The starting design is an antibody Fv that sits along a mostly helical surface of a bacterial flagellar FlbD family protein. Every structure and every effect on binding described here is computed, not measured.

Target sequence: MIKVTRFNGEEFVINCDLIEHVEHTPDTVITLTNGHRFVVKESVDEVIGRVLLFKKSIYQFGSNE

Starting design: VH: EVQLVQSGAEVKKPGESLKISCKGSGYTFDNYWIGWVRQMPGKGLEWMGDINPYNSRTYYSEKFKVQVTISADKSISTAYLQWSSLKASDTAMYYCARLDAAHLLGLAYWGQGTLVTVSS VL: DIVMTQTPLSLSVTPGQPASISCRSSQSLKKLFGYTLLHWYLQKPGQSPQLLIYEVSKRFEGVPDRFSGSGSGTDFTLKISRVEAEDVGVYYCMQTQDLLLTFGQGTKVEIK

Here is the predicted structure of the unmutated complex.
């Protein structure tokens, strides 16, 4: 689960296991596996960084959990 | 503006305890891991470990695992590095740094350092 | 732990000449979501370290384009196309791929 922000400032939570792709067009668009799309304030790199930090907090994304 | 501000320099004797601090501001503190880095005089950077302030999950480098305690108090946006009994070999500069999401866990933000001197 | 090994450990460079620093990891830094979590830092004399390059080749804000990074797997390189006096300091590679982050030993760059 990661928190992201709509352009109106509204925060919402996405199940990062359902993310199909994240694109820059020139806004960041998150497309879920069910076809839903969200435009968010965070950069592509920041969205992915938040996914990585979440995975670190619950189990390994590298070698130790 | 993201800032990490560390507590001031310390002069201690062997066997004394010490707790140094790193206060984060300009961001939601408990969304990002804070790590501690040691730099002995004239030496390179050594990763000591990090903490998730949200849930207090902590990972230690094996070298430091029993040497120090890493903790955080998210209510005051502060991470800590703590020794129960200092040794002369603990003399070093200590930095805190934030694992930055926008830079793919690169350490974009560093504290100014806390010089700890342990001598008789 | 993933051991990061830098070569050379010290480098004396004539101003305006190129410099190249190698970083090798003890195990392959596998891509996570298409990213290789390998970063470079510069610590200028008397200063805190500063992020220079993140994710192998991406320059941090304000970093001049004379700095470039490359590599994959176990072998990574930082290049300075023309060394300037302000580039003096110790350069570190660092991986954030593993739960336990590790730095290389550092490469001291001096002007001769």
């Amino acid at each position: 689960m990661i928190k992201v922000t709509r352009f109106n400032g509204e925060e919402f939570v996405i199940n990062c296991d359902l993310i199909e792709h994240v694109e820059h067009t020139p806004d960041t668009v998150i497309t879920l596996t069910n076809g839903h799309r969200f435009v968010v304030k965070e950069s592509v790199d920041e969205v992915i960084g938040r996914v990585l930090l979440f995975k670190k907090s619950i189990y390994q994304f590298g070698s130790n959990e | 503006e993201v800032q990490l501000v560390q507590s001031g320099a310390e002069v201690k004797k062997p066997g004394e305890s010490l707790k140094i601090s790193c206060k984060g501001s300009g961001y939601t503190f408990d969304n990002y891991w804070i790590g501690w880095v040691r730099q002995m005089p004239g030496k390179g950077l050594e990763w000591m470990g990090d903490i998730n302030p949200y849930n207090s999950r902590t990972y230690y480098s094996e070298k430091f695992k029993v040497q120090v305690t890493i903790s955080a108090d998210k209510s005051i946006s502060t991470a800590y590095l703590q020794w129960s009994s200092l040794k002369a070999s603990d003399t070093a500069m200590y930095y805190c740094a934030r694992l930055d999401a926008a830079h793919l866990l690169g350490l974009a933000y560093w504290g100014q350092g806390t010089l700890v001197t342990v001598s008789s | 732990d993933i051991v990061m090994t830098q070569t050379p450990l010290s480098l004396s460079v004539t101003p305006g000449q190129p410099a190249s620093i190698s970083c090798r990891s003890s195990q392959s830094l596998k891509k996570l979501f298409g990213y290789t979590l390998l970063h470079w830092y510069l610590q200028k004399p008397g200063q805190s370290p500063q992020l220079l390059i993140y994710e192998v080749s991406k320059r941090f804000e304000g970093v001049p384009d004379r700095f470039s990074g490359s590599g994959s797997g176990t072998d990574f390189t930082l290049k300075i196309s023309r060394v300037e006096a302000e580039d003096v300091g110790v350069y570190y590679c660092m991986q954030t791929q593993d739960l336990l982050l590790t730095f290389g030993q550092g490469t001291k760059v001096e002007i001769k």

HC and LC mark the binder's heavy and light chains, each numbered sequentially rather than by an antibody scheme. HC L99, L104 and L105 and LC L32, F33, Y35 and L37 cover a hydrophobic strip formed by target I48, V51, L52 and L53. Salt bridges flank it, joining LC K58 to target D45 and HC D50 to target K56. This design is the first lead.

## Trial 1: HC A102V, L104W and L105T

The takeaway for HC A102V, L104W and L105T is that predicted binding deteriorates sharply. In the current lead, HC A102 touches target E46, while the two leucines cover target D45, I48, G49, L52, L53 and F61. The variant cannot be placed reliably. Tryptophan may be too bulky here, but the changes cannot be judged separately.

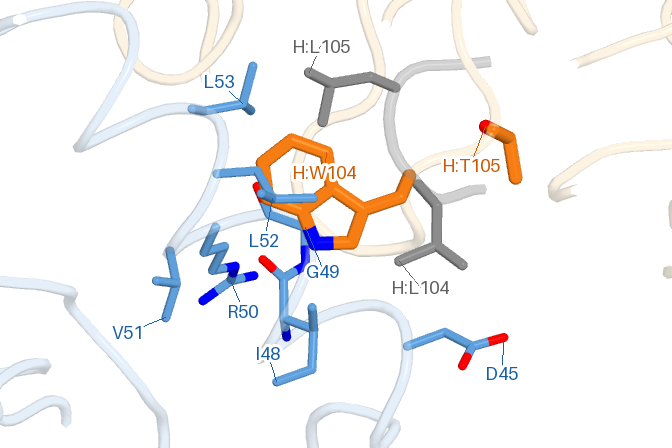
HC L104W and L105T are overlaid on the earlier pose, with old side chains gray, new ones orange and target residues, including I48 and L52, blue. Only one of the repeated predictions is pictured each time, with dashes for its possible hydrogen bonds; the description keeps to bonds found in a majority of the models.

## Trial 2: HC Y32N and LC Q97Y

For HC Y32N with LC Q97Y, the computed consequence is that binding improves. Asparagine gives up the tyrosine's hydrogen bond to target E46 and only grazes target L53. LC Y97 finds no stable partner, although LC L99 gains contact with target Y59. These contacts do not clearly explain the gain. Both changes carry forward.

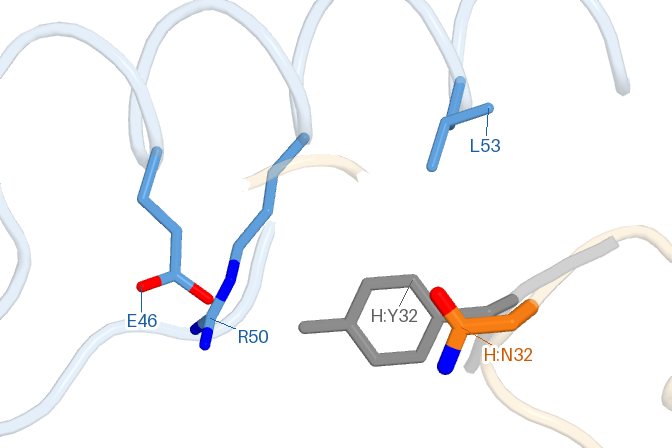
HC Y32N is shown beside target E46, R50 and L53.

## Trial 3: HC A101D and LC K31V

With HC A101D and LC K31V in place, the design is expected to bind worse than the current lead. The aspartate adds a salt bridge to target R50, while the valine loses a faint contact with target L52. Elsewhere, HC W33 and L99 leave target L53, and LC L32 leaves target L52. That lost hydrophobic packing may outweigh the new charge pair. Neither change is kept.

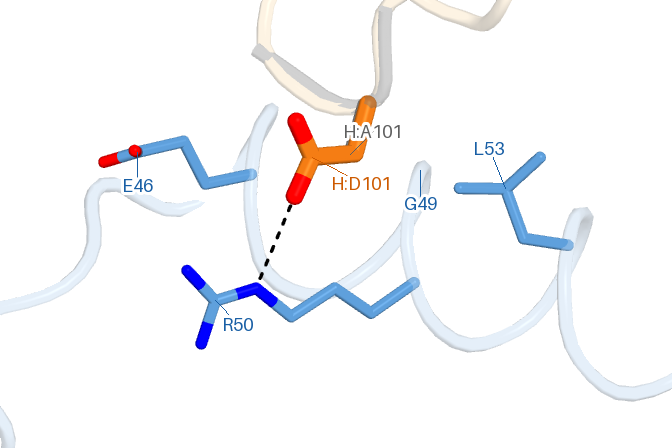
HC A101D is shown with target G49, R50 and L53.

## Trial 4: HC L99D and LC Y35Q

Here's what HC L99D and LC Y35Q do: they greatly lower predicted affinity. The leucine rests against target L53 and K56, and the tyrosine covers target I48 while hydrogen-bonding to D45. No trustworthy pose emerges for the variant, perhaps because these polar replacements suit the hydrophobic strip poorly. The current lead stays.

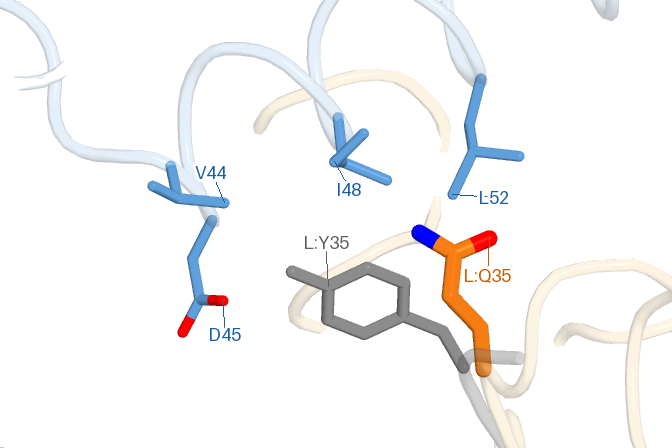
LC Y35Q is overlaid on the earlier pose near target D45 and I48.

## Trial 5: HC W33Y and LC L100Q

The verdict on HC W33Y and LC L100Q is weaker modelled binding. Tyrosine retains the tryptophan's packing against target L53 and K56 and adds hydrogen bonds to target Q60 and the S57 backbone. However, HC Y59 loses its hold on target K56, which may be the larger cost. LC position 100 makes no lasting contact either way. Both changes are dropped.

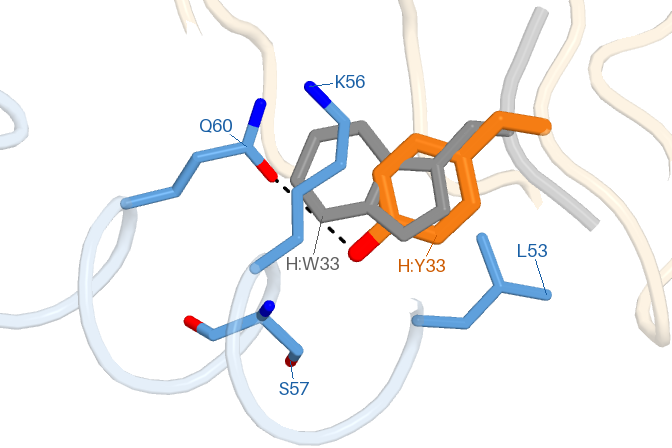
HC W33Y is shown among target L53, K56, S57 and Q60.

## Trial 6: HC W33Y and A101Y

When HC W33Y is paired with HC A101Y, predicted binding worsens greatly. HC Y101 reaches beyond the alanine's contacts to target E46 and L53 and hydrogen-bonds to R50, yet HC Y59 again lets go of target K56. That repeated loss points to HC W33Y, and the steeper fall suggests that a ring at HC 101 adds strain. The current lead stands.

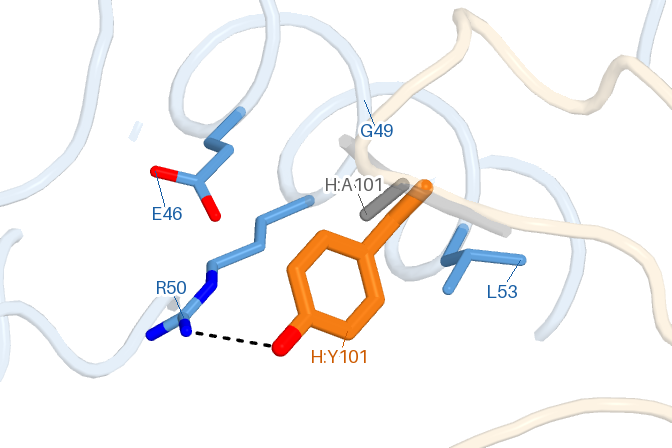
HC A101Y is shown against target E46, G49, R50 and L53.

## Trial 7: LC K31F and L99V

With LC K31F and L99V in place, the design is predicted to bind better. Where lysine only brushes target L52, phenylalanine covers target I48, L52 and K55, and LC F33 now reaches target I19. The valine preserves the backbone hydrogen bond to target K56 and the contact with target Y59. Wider hydrophobic coverage is a plausible explanation, though neither change is tested alone. Both join the current lead.

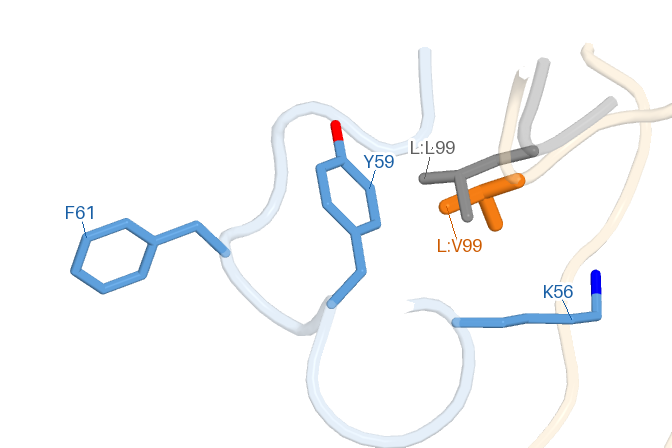
LC L99V is shown beside target K56, Y59 and F61.

## Trial 8: LC F31L and L100V

Together, LC F31L and L100V lower computed affinity. Leucine still touches target L52 but misses I48 and K55, and LC F33 loses target I19 and I48. LC position 100 remains without a steady partner. Hydrophobicity alone therefore seems insufficient at LC 31, where the ring's reach may matter. The changes are set aside.

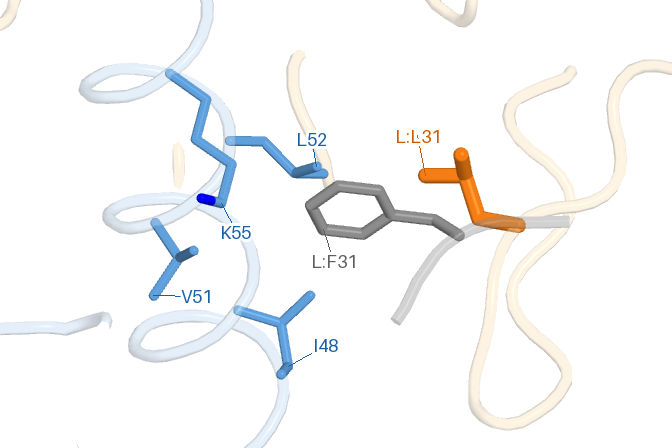
LC F31L is shown with target I48, V51, L52 and K55.

## Trial 9: HC A101S, HC A102S and LC F31E

The takeaway for HC A101S, HC A102S and LC F31E is a large decline in predicted binding. Both serines gain hydrogen bonds to target E46, but the glutamate keeps only target L52 from the ring's contacts. Such bonds compete with water and probably cannot repay putting a charge against the hydrophobic strip. None of the changes is kept.

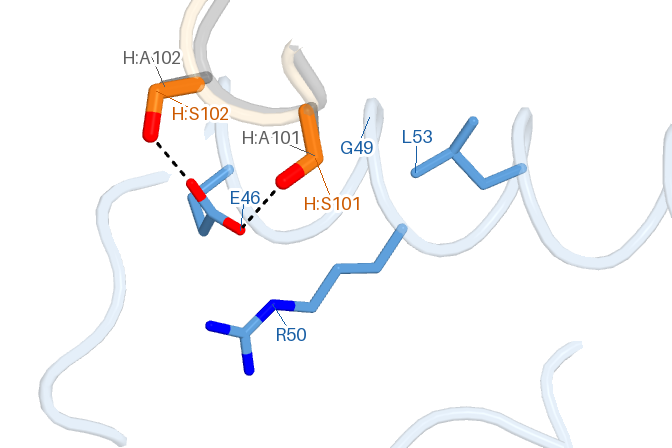
HC A101S and A102S are shown near target E46, G49 and R50.

## Trial 10: HC L104Q and LC L37G

For HC L104Q with LC L37G, the modelled consequence is far worse binding. In the current lead, HC L104 lies against target D45 and I48, and LC L37 against target L52. The variant has no dependable pose, so removal of nonpolar surface from both chains is only a likely cause. Both leucines stay.

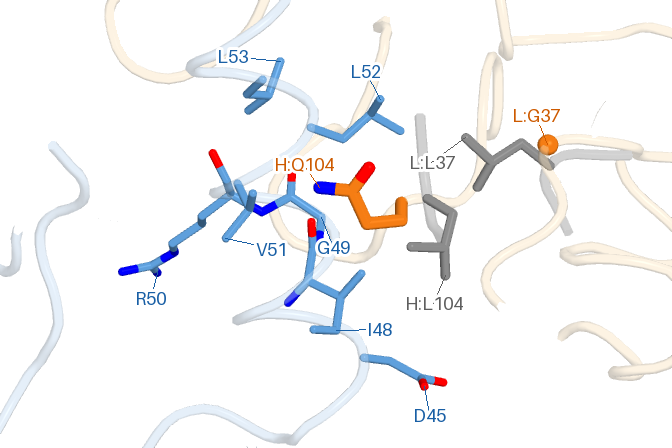
HC L104Q and LC L37G are overlaid on the earlier pose beside target D45, I48 and L52.

## Trial 11: HC Y59F, L105G and G106A

Carrying HC Y59F, L105G and G106A, the design is expected to bind better. Phenylalanine gives up hydrogen bonds to the backbone of target K56 and Y59, but still packs against both and adds target F61. Glycine surrenders most contact with target L52 and L53, and HC A106 has no steady partner. Meanwhile, HC A101 and A102 pick up target R50 and E46, so the loop may settle differently. All three changes carry forward, and the credit belongs to the set.

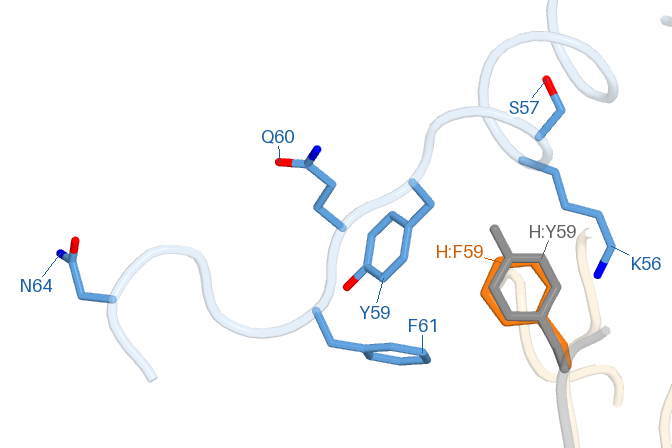
HC Y59F is shown among target K56, Y59 and F61.

## Trial 12: HC A102N and LC V99Q

Here's what HC A102N and LC V99Q do: they lower predicted affinity steeply. Asparagine touches target E46 just as alanine does. Glutamine keeps the backbone hydrogen bond to target K56 but loses the valine's packing against target K56, Y59 and F61, and HC R57 and F59 lose contacts nearby. This patch appears to prefer a nonpolar side chain. The current lead is unchanged.

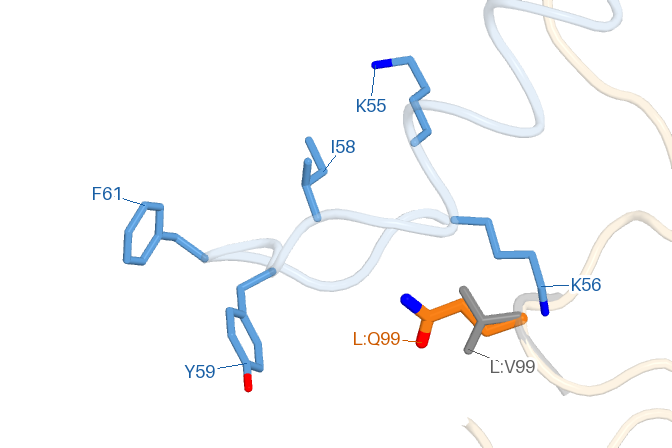
LC V99Q is shown with target K56, Y59 and F61.

## Trial 13: HC F59Y and LC F31I

The verdict on HC F59Y and LC F31I is that computed binding deteriorates. Tyrosine recovers its hydrogen bonds to the target backbone while retaining the ring's packing. Isoleucine, like leucine earlier, touches target L52 but misses I48 and K55, making the lost LC ring the likelier cause. Neither change is adopted.

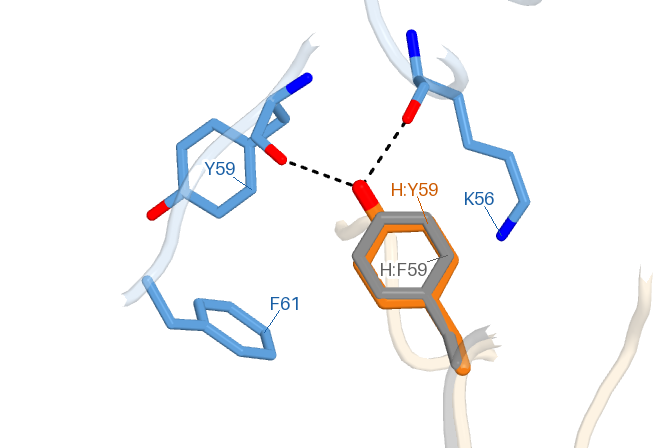
HC F59Y is shown beside target K56, Y59 and F61.

## Trial 14: HC D50I and D100T

With HC D50I and D100T, predicted binding worsens by a wide margin. Isoleucine cannot form the salt bridge to target K56, and HC W33 loses its packing against target L53 and K56. Threonine forfeits only a glancing contact with target L53, so the missing charge pair probably matters more. Both aspartates stay.

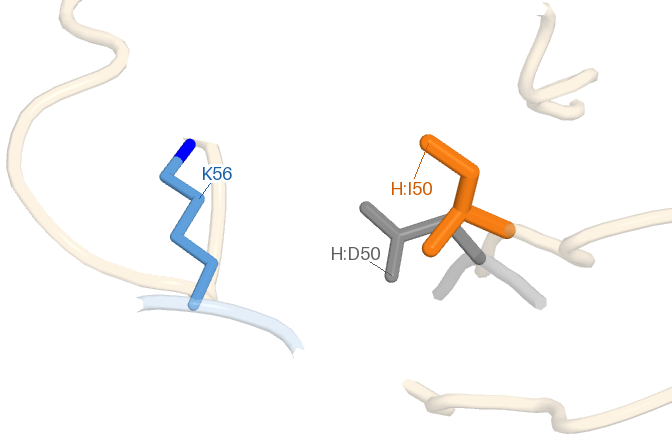
HC D50I is shown next to target K56.

## Trial 15: HC N52H and L104V

With HC N52H and L104V in place, the design is expected to bind about as well as the current lead. Histidine loses a marginal contact with target S57, while valine keeps target D45 but no longer reaches I48. A smaller hydrophobic residue seems tolerable at HC 104, but the current lead is retained.

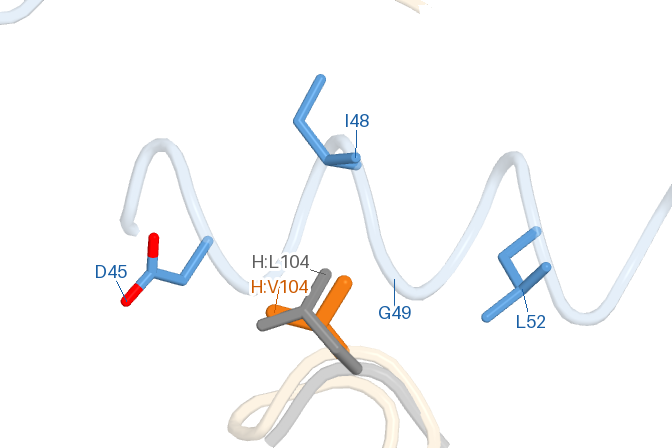
HC L104V is shown with target D45, I48, G49 and L52.

## What this target wants

The best design comes from trial 11 and is predicted to bind far better than the start, with a confidently modelled interface. It carries HC Y32N, Y59F, L105G and G106A, plus LC K31F, Q97Y and L99V.

Final design: VH: EVQLVQSGAEVKKPGESLKISCKGSGYTFDNNWIGWVRQMPGKGLEWMGDINPYNSRTFYSEKFKVQVTISADKSISTAYLQWSSLKASDTAMYYCARLDAAHLGALAYWGQGTLVTVSS VL: DIVMTQTPLSLSVTPGQPASISCRSSQSLKFLFGYTLLHWYLQKPGQSPQLLIYEVSKRFEGVPDRFSGSGSGTDFTLKISRVEAEDVGVYYCMQTYDVLLTFGQGTKVEIK

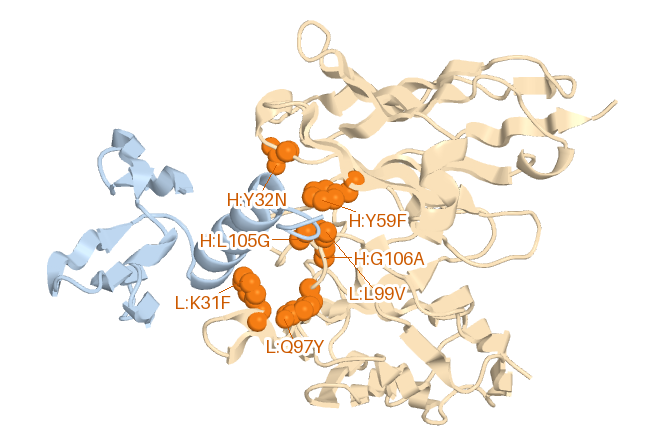
The whole final complex shows the target in pale blue, the binder in pale orange and side chains that differ from the start as orange spheres.

Because the changes come in groups, preferences at single positions are inferences. The predictions favor broad nonpolar coverage of target I48 and L52, from rings at LC 31, 33 and 35 and aliphatic side chains at LC 37 and HC 104. Around target K56, they favor the negative charge of HC D50 with packing from HC W33, HC L99, HC F59 and LC V99, the last two also meeting target Y59 and F61. LC Y35, Y54 and K58 supply polar partners for target D45, and HC R57 hydrogen-bonds to the target backbone at the opposite end.

The predictions also favor keeping the small alanines at HC 101 and 102. They argue against removing the salt bridge to target K56, replacing the LC 31 ring, or making the main packing residues polar. Extra hydrogen bonds or salt bridges repeatedly fail to improve predicted binding when nearby packing is lost.